Redesigning a minibinder against a pyridoxamine 5'-phosphate oxidase domain protein

The target was a pyridoxamine 5'-phosphate oxidase N-terminal domain-containing protein from the Terrabacteria group.

Target sequence: MELDEKYREFLHQHHAAAMITIARDGTPKAVRVGVALVDGRLWSSGTVGRVRTKRLRRDPRCTLFVFDQGYSFLTIESTVTVLDGPDAAHQNLELFRVMQHRPAGRLNWYGEELDEDAFLARMADEQRLIYEFAPTNAYGSF

Starting binder sequence: NDDDEDREEAEEEARELIEKLRELVEEFRSGKGDAETMREIIRLFRKLVDLLDDHDLLDDFDVDDIESLIDYYP

Modelled complex:
Amino acid sequence: MELDEKYREFLHQHHAAAMITIARDGTPKAVRVGVALVDGRLWSSGTVGRVRTKRLRRDPRCTLFVFDQGYSFLTIESTVTVLDGPDAAHQNLELFRVMQHRPAGRLNWYGEELDEDAFLARMADEQRLIYEFAPTNAYGSF
Amino acid sequence: NDDDEDREEAEEEARELIEKLRELVEEFRSGKGDAETMREIIRLFRKLVDLLDDHDLLDDFDVDDIESLIDYYP
């Protein structure tokens, strides 16, 4: 489904989210992540070895709960495509430029300032991938 | 039996990996770590998750807190 403009505006402003995936026994599991719209696609970062990556390869259902520091929130029910191809490092660069509000120049990675080439090398070294969320339902209050 | 012993060995190895991971994560988050520290965290976490998955233990251990601690959130 296409997200309403008000939801897209909220996602441009707020990147903090709970990412809920489904364990084998049906238990919802939550981790805190960053999310952003990158060229209209809703993305978050992971690695090959993350628990949530294994869960999503088995069961692609995922709910995002995006929130601010107050009472505003946006819940997005979705299915995930794991983007783990040859472009994954560059896709992570694009994502972190949006989340850090740095369209050019150096990026911060765990307190270290990296130029673009170093950042891309780090993304590849960490086996970074992208979760691409396809919304199936959305609701919020803001 | 052999399946029970393998599972117990996996659980013991998992606990050891978790202890090591918590030490490395603390080092990294306290500002004493570098790219090599993060590389080792990623390697060990993948090893832990694969070990648990191989023995159907993935949902029996609380590793989601470690996963949350090592995710970069701007």
């Amino acid at each position: 489904m296409e997200l309403d403009e008000k939801y897209r505006e909220f996602l441009h402003q707020h990147h903090a989210a709970a990412m809920i995936t489904i364990a084998r026994d049906g238990t919802p599991k939550a981790v805190r992540v960053g999310v952003a719209l990158v060229d209209g696609r809703l993305w978050s970062s992971g690695t090959v070895g993350r628990v949530r990556t294994k869960r999503l390869r088995r069961d692609p259902r995922c709910t995002l709960f995006v929130f601010d520091q107050g009472y505003s929130f946006l819940t997005i029910e979705s299915t995930v495509t794991v983007l783990d191809g040859p472009d994954a490092a560059h896709q992570n660069l694009e994502l972190f430029r949006v989340m850090q509000h740095r369209p050019a120049g150096r990026l911060n990675w765990y307190g270290e300032e990296l130029d673009e080439d170093a950042f891309l090398a780090r993304m590849a070294d960490e086996q970074r991938l992208i979760y691409e969320f396809a919304p199936t339902n959305a609701y919020g209050s803001f | 039996n052999d399946d029970d012993e393998d599972r117990e060995e996996a659980e013991e190895e998992a606990r050891e990996l978790i202890e090591k991971l918590r030490e490395l994560v603390e080092e990294f988050r306290s500002g004493k770590g570098d790219a090599e520290t993060m590389r080792e965290i990623i390697r060990l976490f993948r090893k832990l998750v694969d070990l648990l998955d191989d023995h159907d233990l993935l949902d029996d251990f609380d590793v989601d807190d470690i996963e949350s601690l090592i995710d970069y959130y701007p």

Every structure and every effect on binding described here came from computation rather than experiment.

1. The substitution D50N, in the binder's second helix, was predicted to be tolerated. The aspartate had formed a salt bridge with target K54, and the asparagine made a hydrogen bond to the same lysine. A neutral polar partner apparently served about as well as a charged one. With nothing gained, the starting design remained the reference, the best design so far and the basis for the next variant.

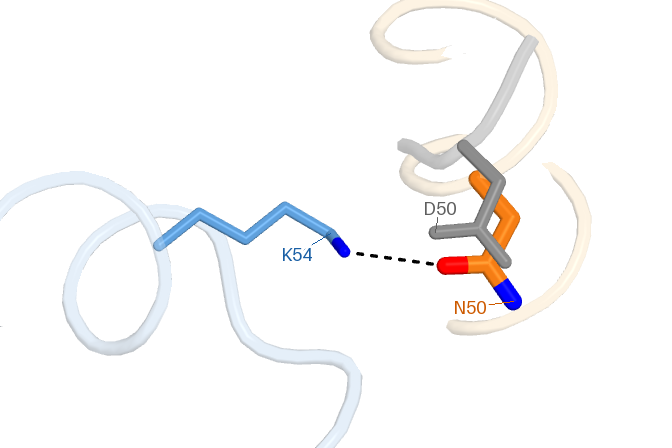
D50N beside target K54, with the old side chain in gray, the new one in orange and the target in blue. The close-ups each come from a single predicted structure, whose polar contacts are dashed; some don't hold up in repeat predictions, and the text doesn't count them.

2. Combining F28Y in helix 1, R46N in helix 2, L58Y in the following loop and E67W in helix 3 made predicted affinity fall sharply. In the reference, binder F28, R46 and L58 had rested against target Y110, G49 and V51 respectively, while binder E67 paired with target R52. The variant could not be placed on the target with confidence, so no contact could explain the loss or single out a substitution. It was discarded.

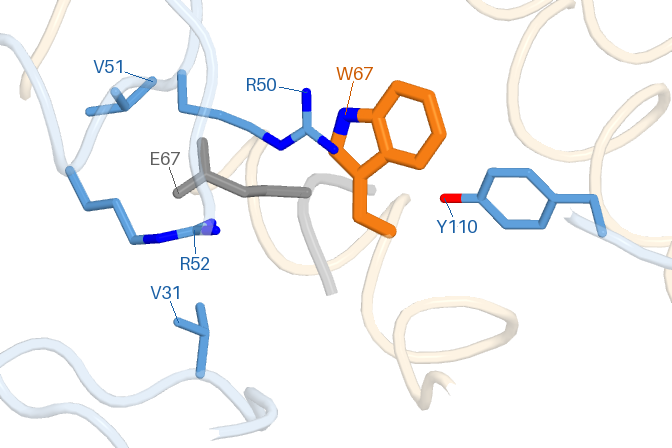
E67W with target V31, R50, V51, R52 and Y110.

3. With F28M in helix 1, V49G in helix 2, and D56E and D59F in the loop, the modelled interface deteriorated severely. Binder V49 had lain against target V51 and K54, and the loop aspartates had engaged the side chain and backbone of target R24. Disturbing these contacts may have mattered, but the variant's binding geometry was too uncertain to tell. The starting design stayed the reference.

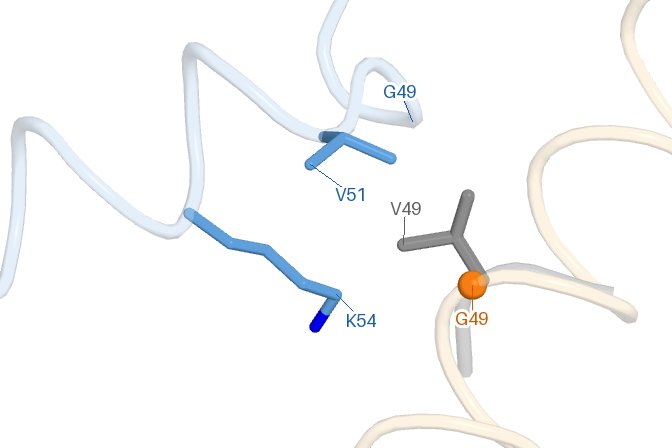
V49G, laid onto the earlier design's pose, with target G49, V51 and K54.

4. D64E, in helix 3, was predicted to be advantageous. Like the aspartate, the glutamate formed a salt bridge with target R55, but it also lay against target K29, A30 and V31. Nearby, binder D62 gained a salt bridge to target K29 and binder S68 engaged target R32, although binder E67 lost a hydrogen bond to the backbone of target R52. The extra methylene probably supplied useful reach while preserving the charge. This variant became the reference.

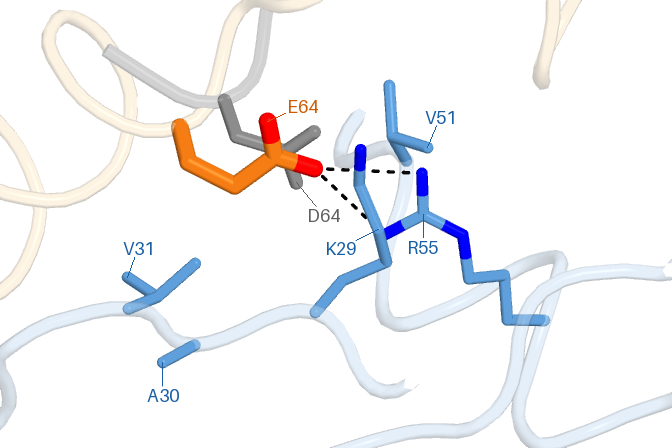
D64E with target K29, A30, V31, V51 and R55.

5. Predicted affinity fell steeply with E67Y, about a turn further along helix 3. The glutamate had fitted against target V31, R50 and V51, accepting a hydrogen bond from the V51 backbone and pairing with target R52. Of these, the tyrosine kept only the contact with R50. A bulky, neutral ring seemed a poor replacement for a carboxylate that could satisfy both a backbone amide and an arginine. E67 was retained.

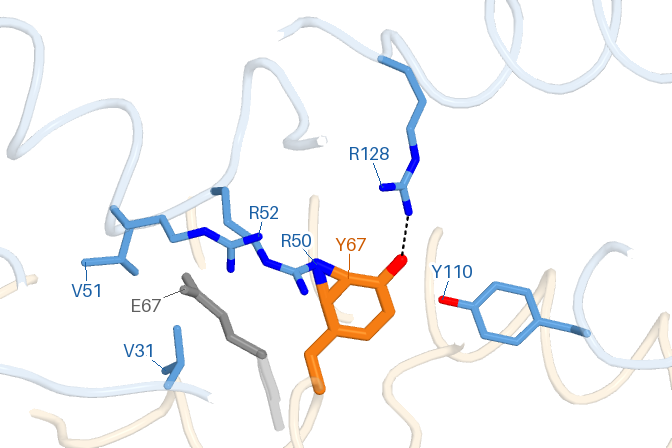
E67Y with target V31, R50, V51, R52, Y110 and R128.

6. E64M, in helix 3, left predicted affinity about the same. Methionine gave up the salt bridge to target R55 and the contacts with target K29 and A30, settling against target V31 and V51. Nonpolar contact with these valines may have offset the lost charge pair, which suggested that side-chain length mattered here and that an acid was optional. The reference kept E64.

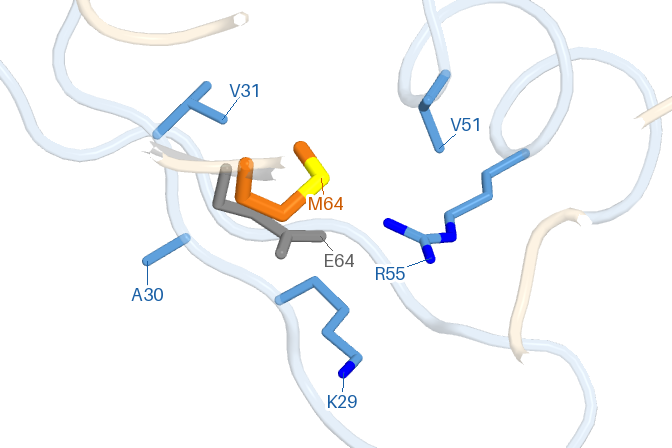
E64M with target K29, A30, V31, V51 and R55.

7. The loop substitution D59E was predicted to be tolerated. Glutamate preserved the aspartate's contact with target A23, its hydrogen bond to the backbone of target R24 and its salt bridge to target R55, while adding some packing against R24. The shorter acid already reached these partners, which may be why extra length brought no benefit. The reference was unchanged.

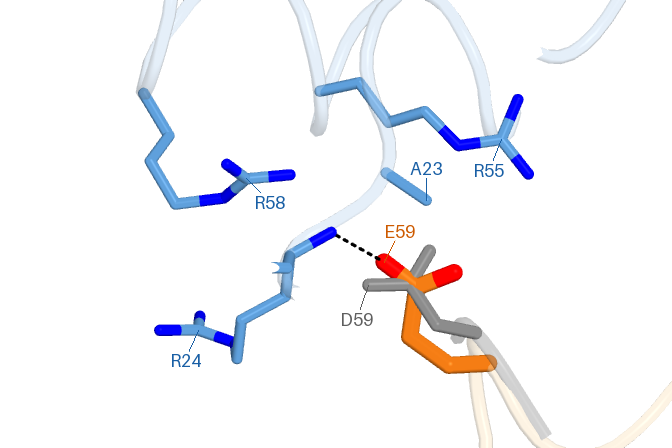
D59E with target A23, R24, R55 and R58.

8. At the binder's C terminus, P74Q improved the modelled interface. Proline had touched only target F96. Glutamine lay against target F96, W109 and Y110, hydrogen-bonded to target R50 and R128, and formed a backbone-to-backbone hydrogen bond with Y110. Unlike proline, it offers a backbone NH and a flexible polar side chain, which plausibly outweighed the loss of contacts between binder helix 2 and target E112. P74Q joined D64E in the reference.

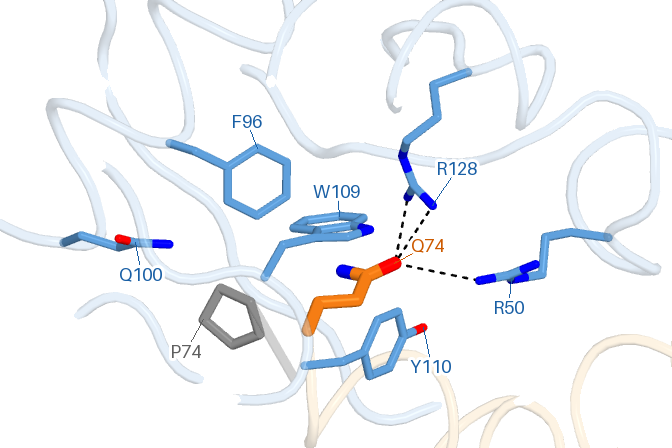
P74Q with target R50, F96, Q100, W109, Y110 and R128.

9. R46N in helix 2, together with D71W and Y72T in helix 3, was predicted to be damaging. Binder position 46 lost its hydrogen bond to target Q127, and the threonine only grazed target R32, where the tyrosine had rested. Tryptophan spread over a patch including target V33, F96 and M99, but gave up the aspartate's salt bridges to target R50 and R52. Broader contact thus did not guarantee a better design, though the cost could not be assigned to one substitution. None was kept.

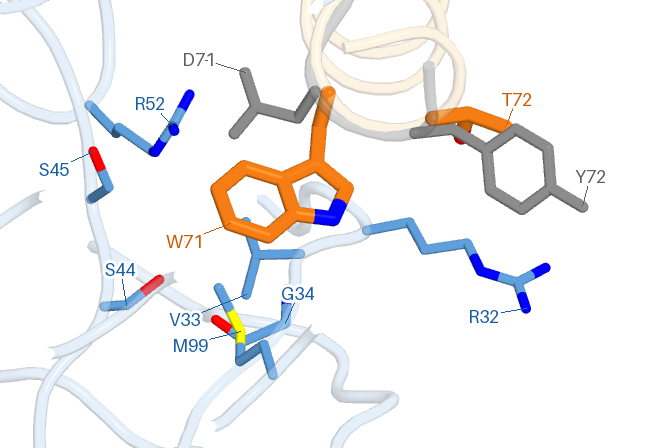
D71W and Y72T with target R32, V33, G34, S45, R52 and M99.

10. A variant carrying R46Y in helix 2, D62M in the loop and Y72K in helix 3 showed a large fall in predicted affinity. The new tyrosine hydrogen-bonded to target T47, whereas the arginine had reached target Q127. Methionine lost the salt bridge to target K29, and lysine made no lasting contact where binder Y72 had met target R32. A positive charge near that arginine may have been unfavorable, but this was not tested alone. The reference stood.

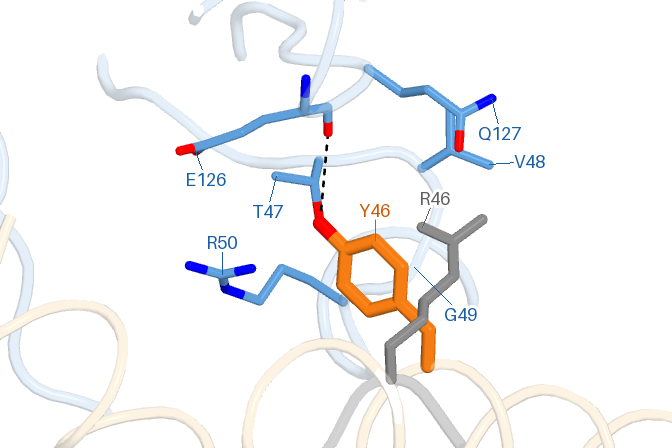
R46Y with target T47, G49, R50, E126 and Q127.

11. E67W, S68W and D71Q, all in helix 3, were together predicted to be severely damaging. The original acids had both paired with target R52, and the small serine had hydrogen-bonded to the backbone of target R32. No reliable placement emerged for the variant, so its contacts could not be read. Crowding and lost negative charge were plausible causes, consistent with variant 5. These substitutions were dropped.

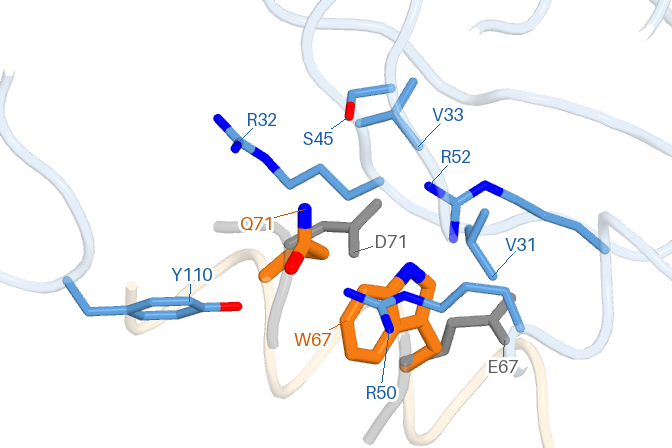
E67W and D71Q, laid onto the earlier design's pose, with target V31, R32, V33, R50 and R52.

12. The modelled interface deteriorated with Q74M at the C terminus. Methionine still lay against target F96, W109 and Y110, but lacked the glutamine's hydrogen bonds to target R50, R128 and the Y110 backbone. Because the side chains are similar in size, the comparison suggested that polarity helped at this position, without showing that any particular hydrogen bond was essential. Q74 stayed.

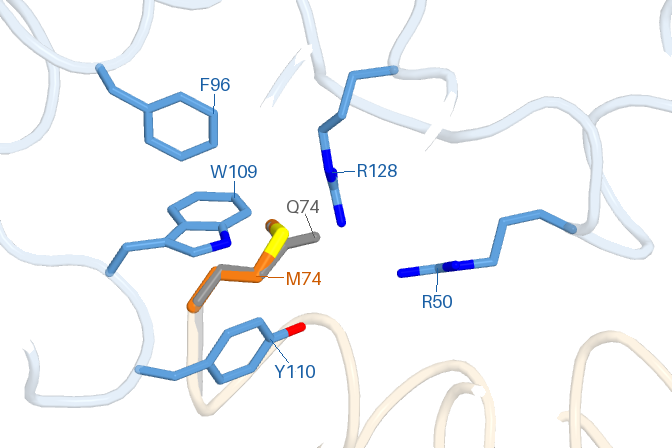
Q74M with target R50, F96, W109, Y110 and R128.

13. Predicted affinity held roughly steady with I70L in helix 3. The hydrogen bond from this residue's backbone to target Y110 survived, and leucine added contact with target R50. Elsewhere, binder R39 regained a salt bridge to target E112 but approached the like-charged target R122, and binder Q74 lost hydrogen bonds to target R50 and Y110. Gains and losses appeared to cancel, and the reference kept I70.

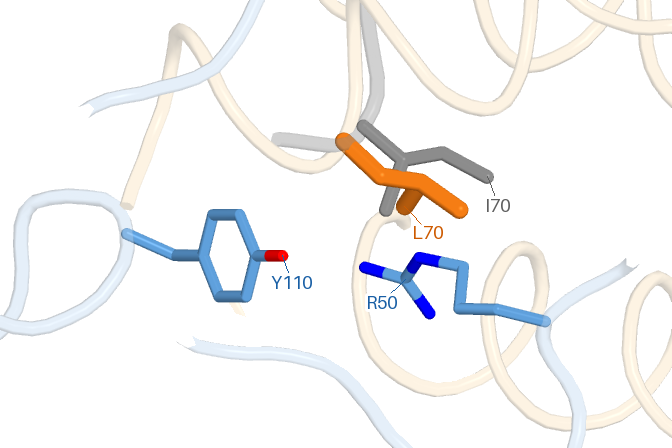
I70L with target R50 and Y110.

14. F45D, in helix 2, was predicted to be strongly damaging. The phenylalanine had only skimmed target G49, R50 and V51, and the aspartate made similarly faint contact, so the local contacts explained little. Further away, binder I42 shifted from target Y110 to E126, and binder E64 lost its hold on target K29 and R55. Replacing a large nonpolar side chain may have altered how the binder sat. The variant was set aside.

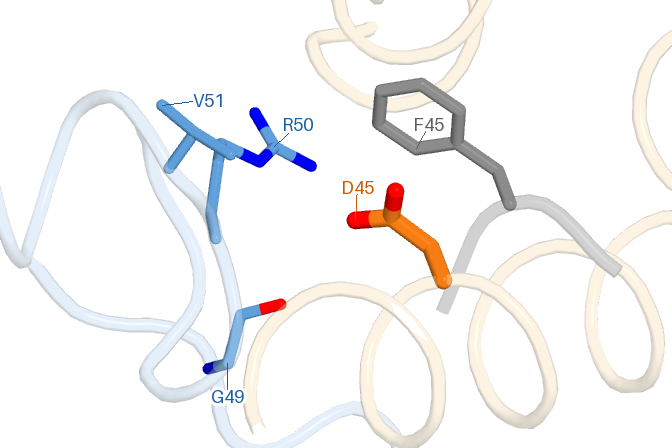
F45D with target G49, R50 and V51.

15. When I42Q, F45D and V49G were made together along helix 2, predicted affinity rose. Binder Q42 hydrogen-bonded to target R50, replacing the isoleucine's contact with target Y110, and binder D45 now formed a salt bridge with that arginine. The glycine gave up most of the valine's contact with target G49, V51 and K54, but binder D50 paired with target K54 and binder V63 met target V51. Binder Q74 lost hydrogen bonds, including those to target R50 and R128. Since F45D alone had been damaging, its effect evidently depended on its neighbors, perhaps because they made room for it or positioned the arginine. All three substitutions entered the reference.

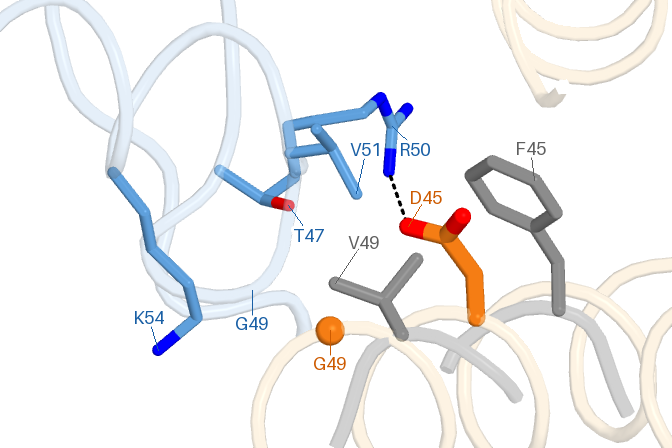
V49G and F45D with target T47, G49, R50, V51 and K54.

16. E5A, V25I and F28Y in helix 1, combined with R46S in helix 2, improved the modelled interface. Binder positions 5 and 25 had no persistent target contact before or after. Where binder F28 had leaned on target Y110, the tyrosine, with its added hydroxyl, hydrogen-bonded to that residue's backbone. Serine largely withdrew from target G49 and Q127, while binder Q42 gained a hydrogen bond to target E126. The new polar contacts, or the removal of an arginine facing a basic surface, may have helped, but no substitution was isolated. The whole set was carried forward.

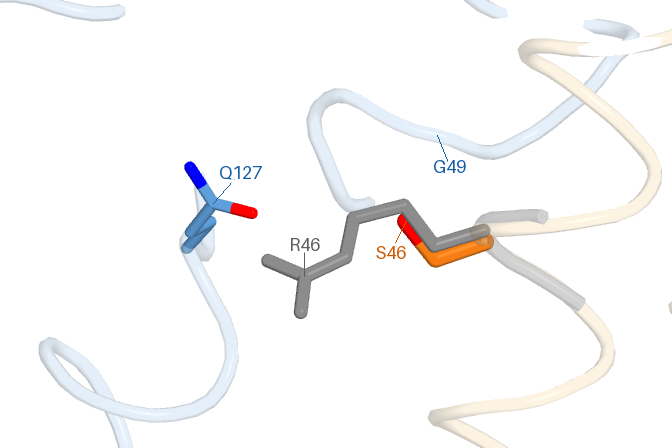
R46S with target G49 and Q127.

17. L21A and R22K in helix 1, with D71S in helix 3, were predicted to be tolerated. Neither helix 1 position engaged the target steadily in either form. Serine lost the aspartate's salt bridges to target R50 and R52 and most of its contact with target V33, while binder E67 engaged target R52 more closely, possibly compensating. The charge at binder position 71 therefore seemed dispensable in this setting. The reference did not change.

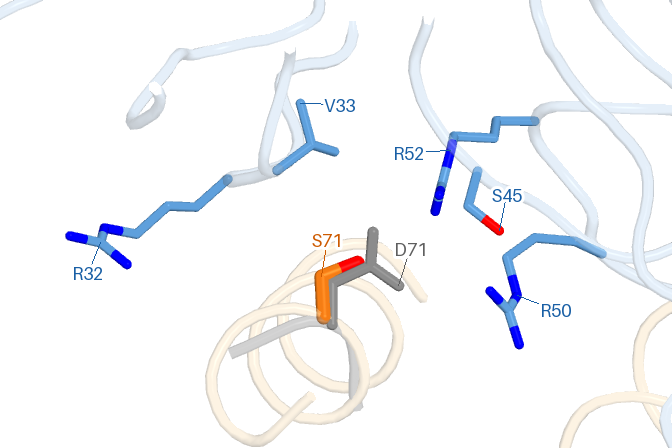
D71S with target R32, V33, S45, R50 and R52.

The best design overall was variant 16, which carried E5A, V25I, F28Y, I42Q, F45D, R46S, V49G, D64E and P74Q. Its interface was modelled with confidence, and its predicted affinity was far above that of the starting design.

Final binder sequence: NDDDADREEAEEEARELIEKLRELIEEYRSGKGDAETMREIQRLDSKLGDLLDDHDLLDDFDVEDIESLIDYYQ

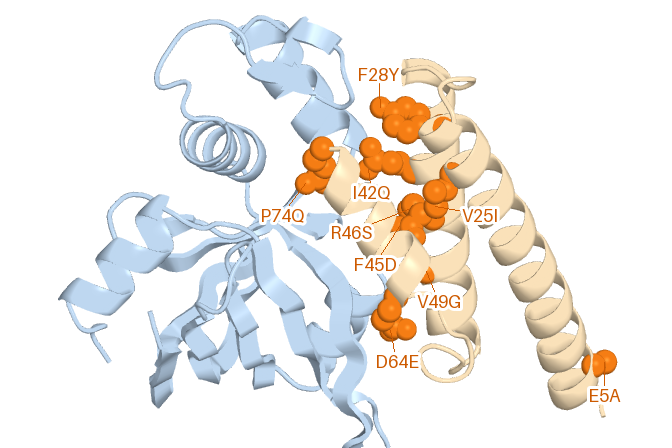
The final complex, with the target in pale blue, the binder in pale orange and the side chains that differ from the start as orange spheres.

The predictions favored an acidic binder face against the target's basic R24, R50, R52, K54, R55 and R58. Binder E67 had the clearest support, since every variant that replaced it with an aromatic residue fared far worse. Binder D53, D56 and D59 supplied further salt bridges, whereas positions 50 and 71 tolerated neutral polar residues. Position 64 favored a long side chain, glutamate or methionine, able to reach target V31. Position 74 favored glutamine, which combined hydrogen bonding with contact against target F96, W109 and Y110.

On the binder's other helices, the predictions favored Q42, D45 and G49 as a set, and Y28 with S46 as part of another. They argued against introducing D45 alone, against proline or methionine at the C terminus, and against loading helix 3 with bulky aromatics at the expense of its polar contacts.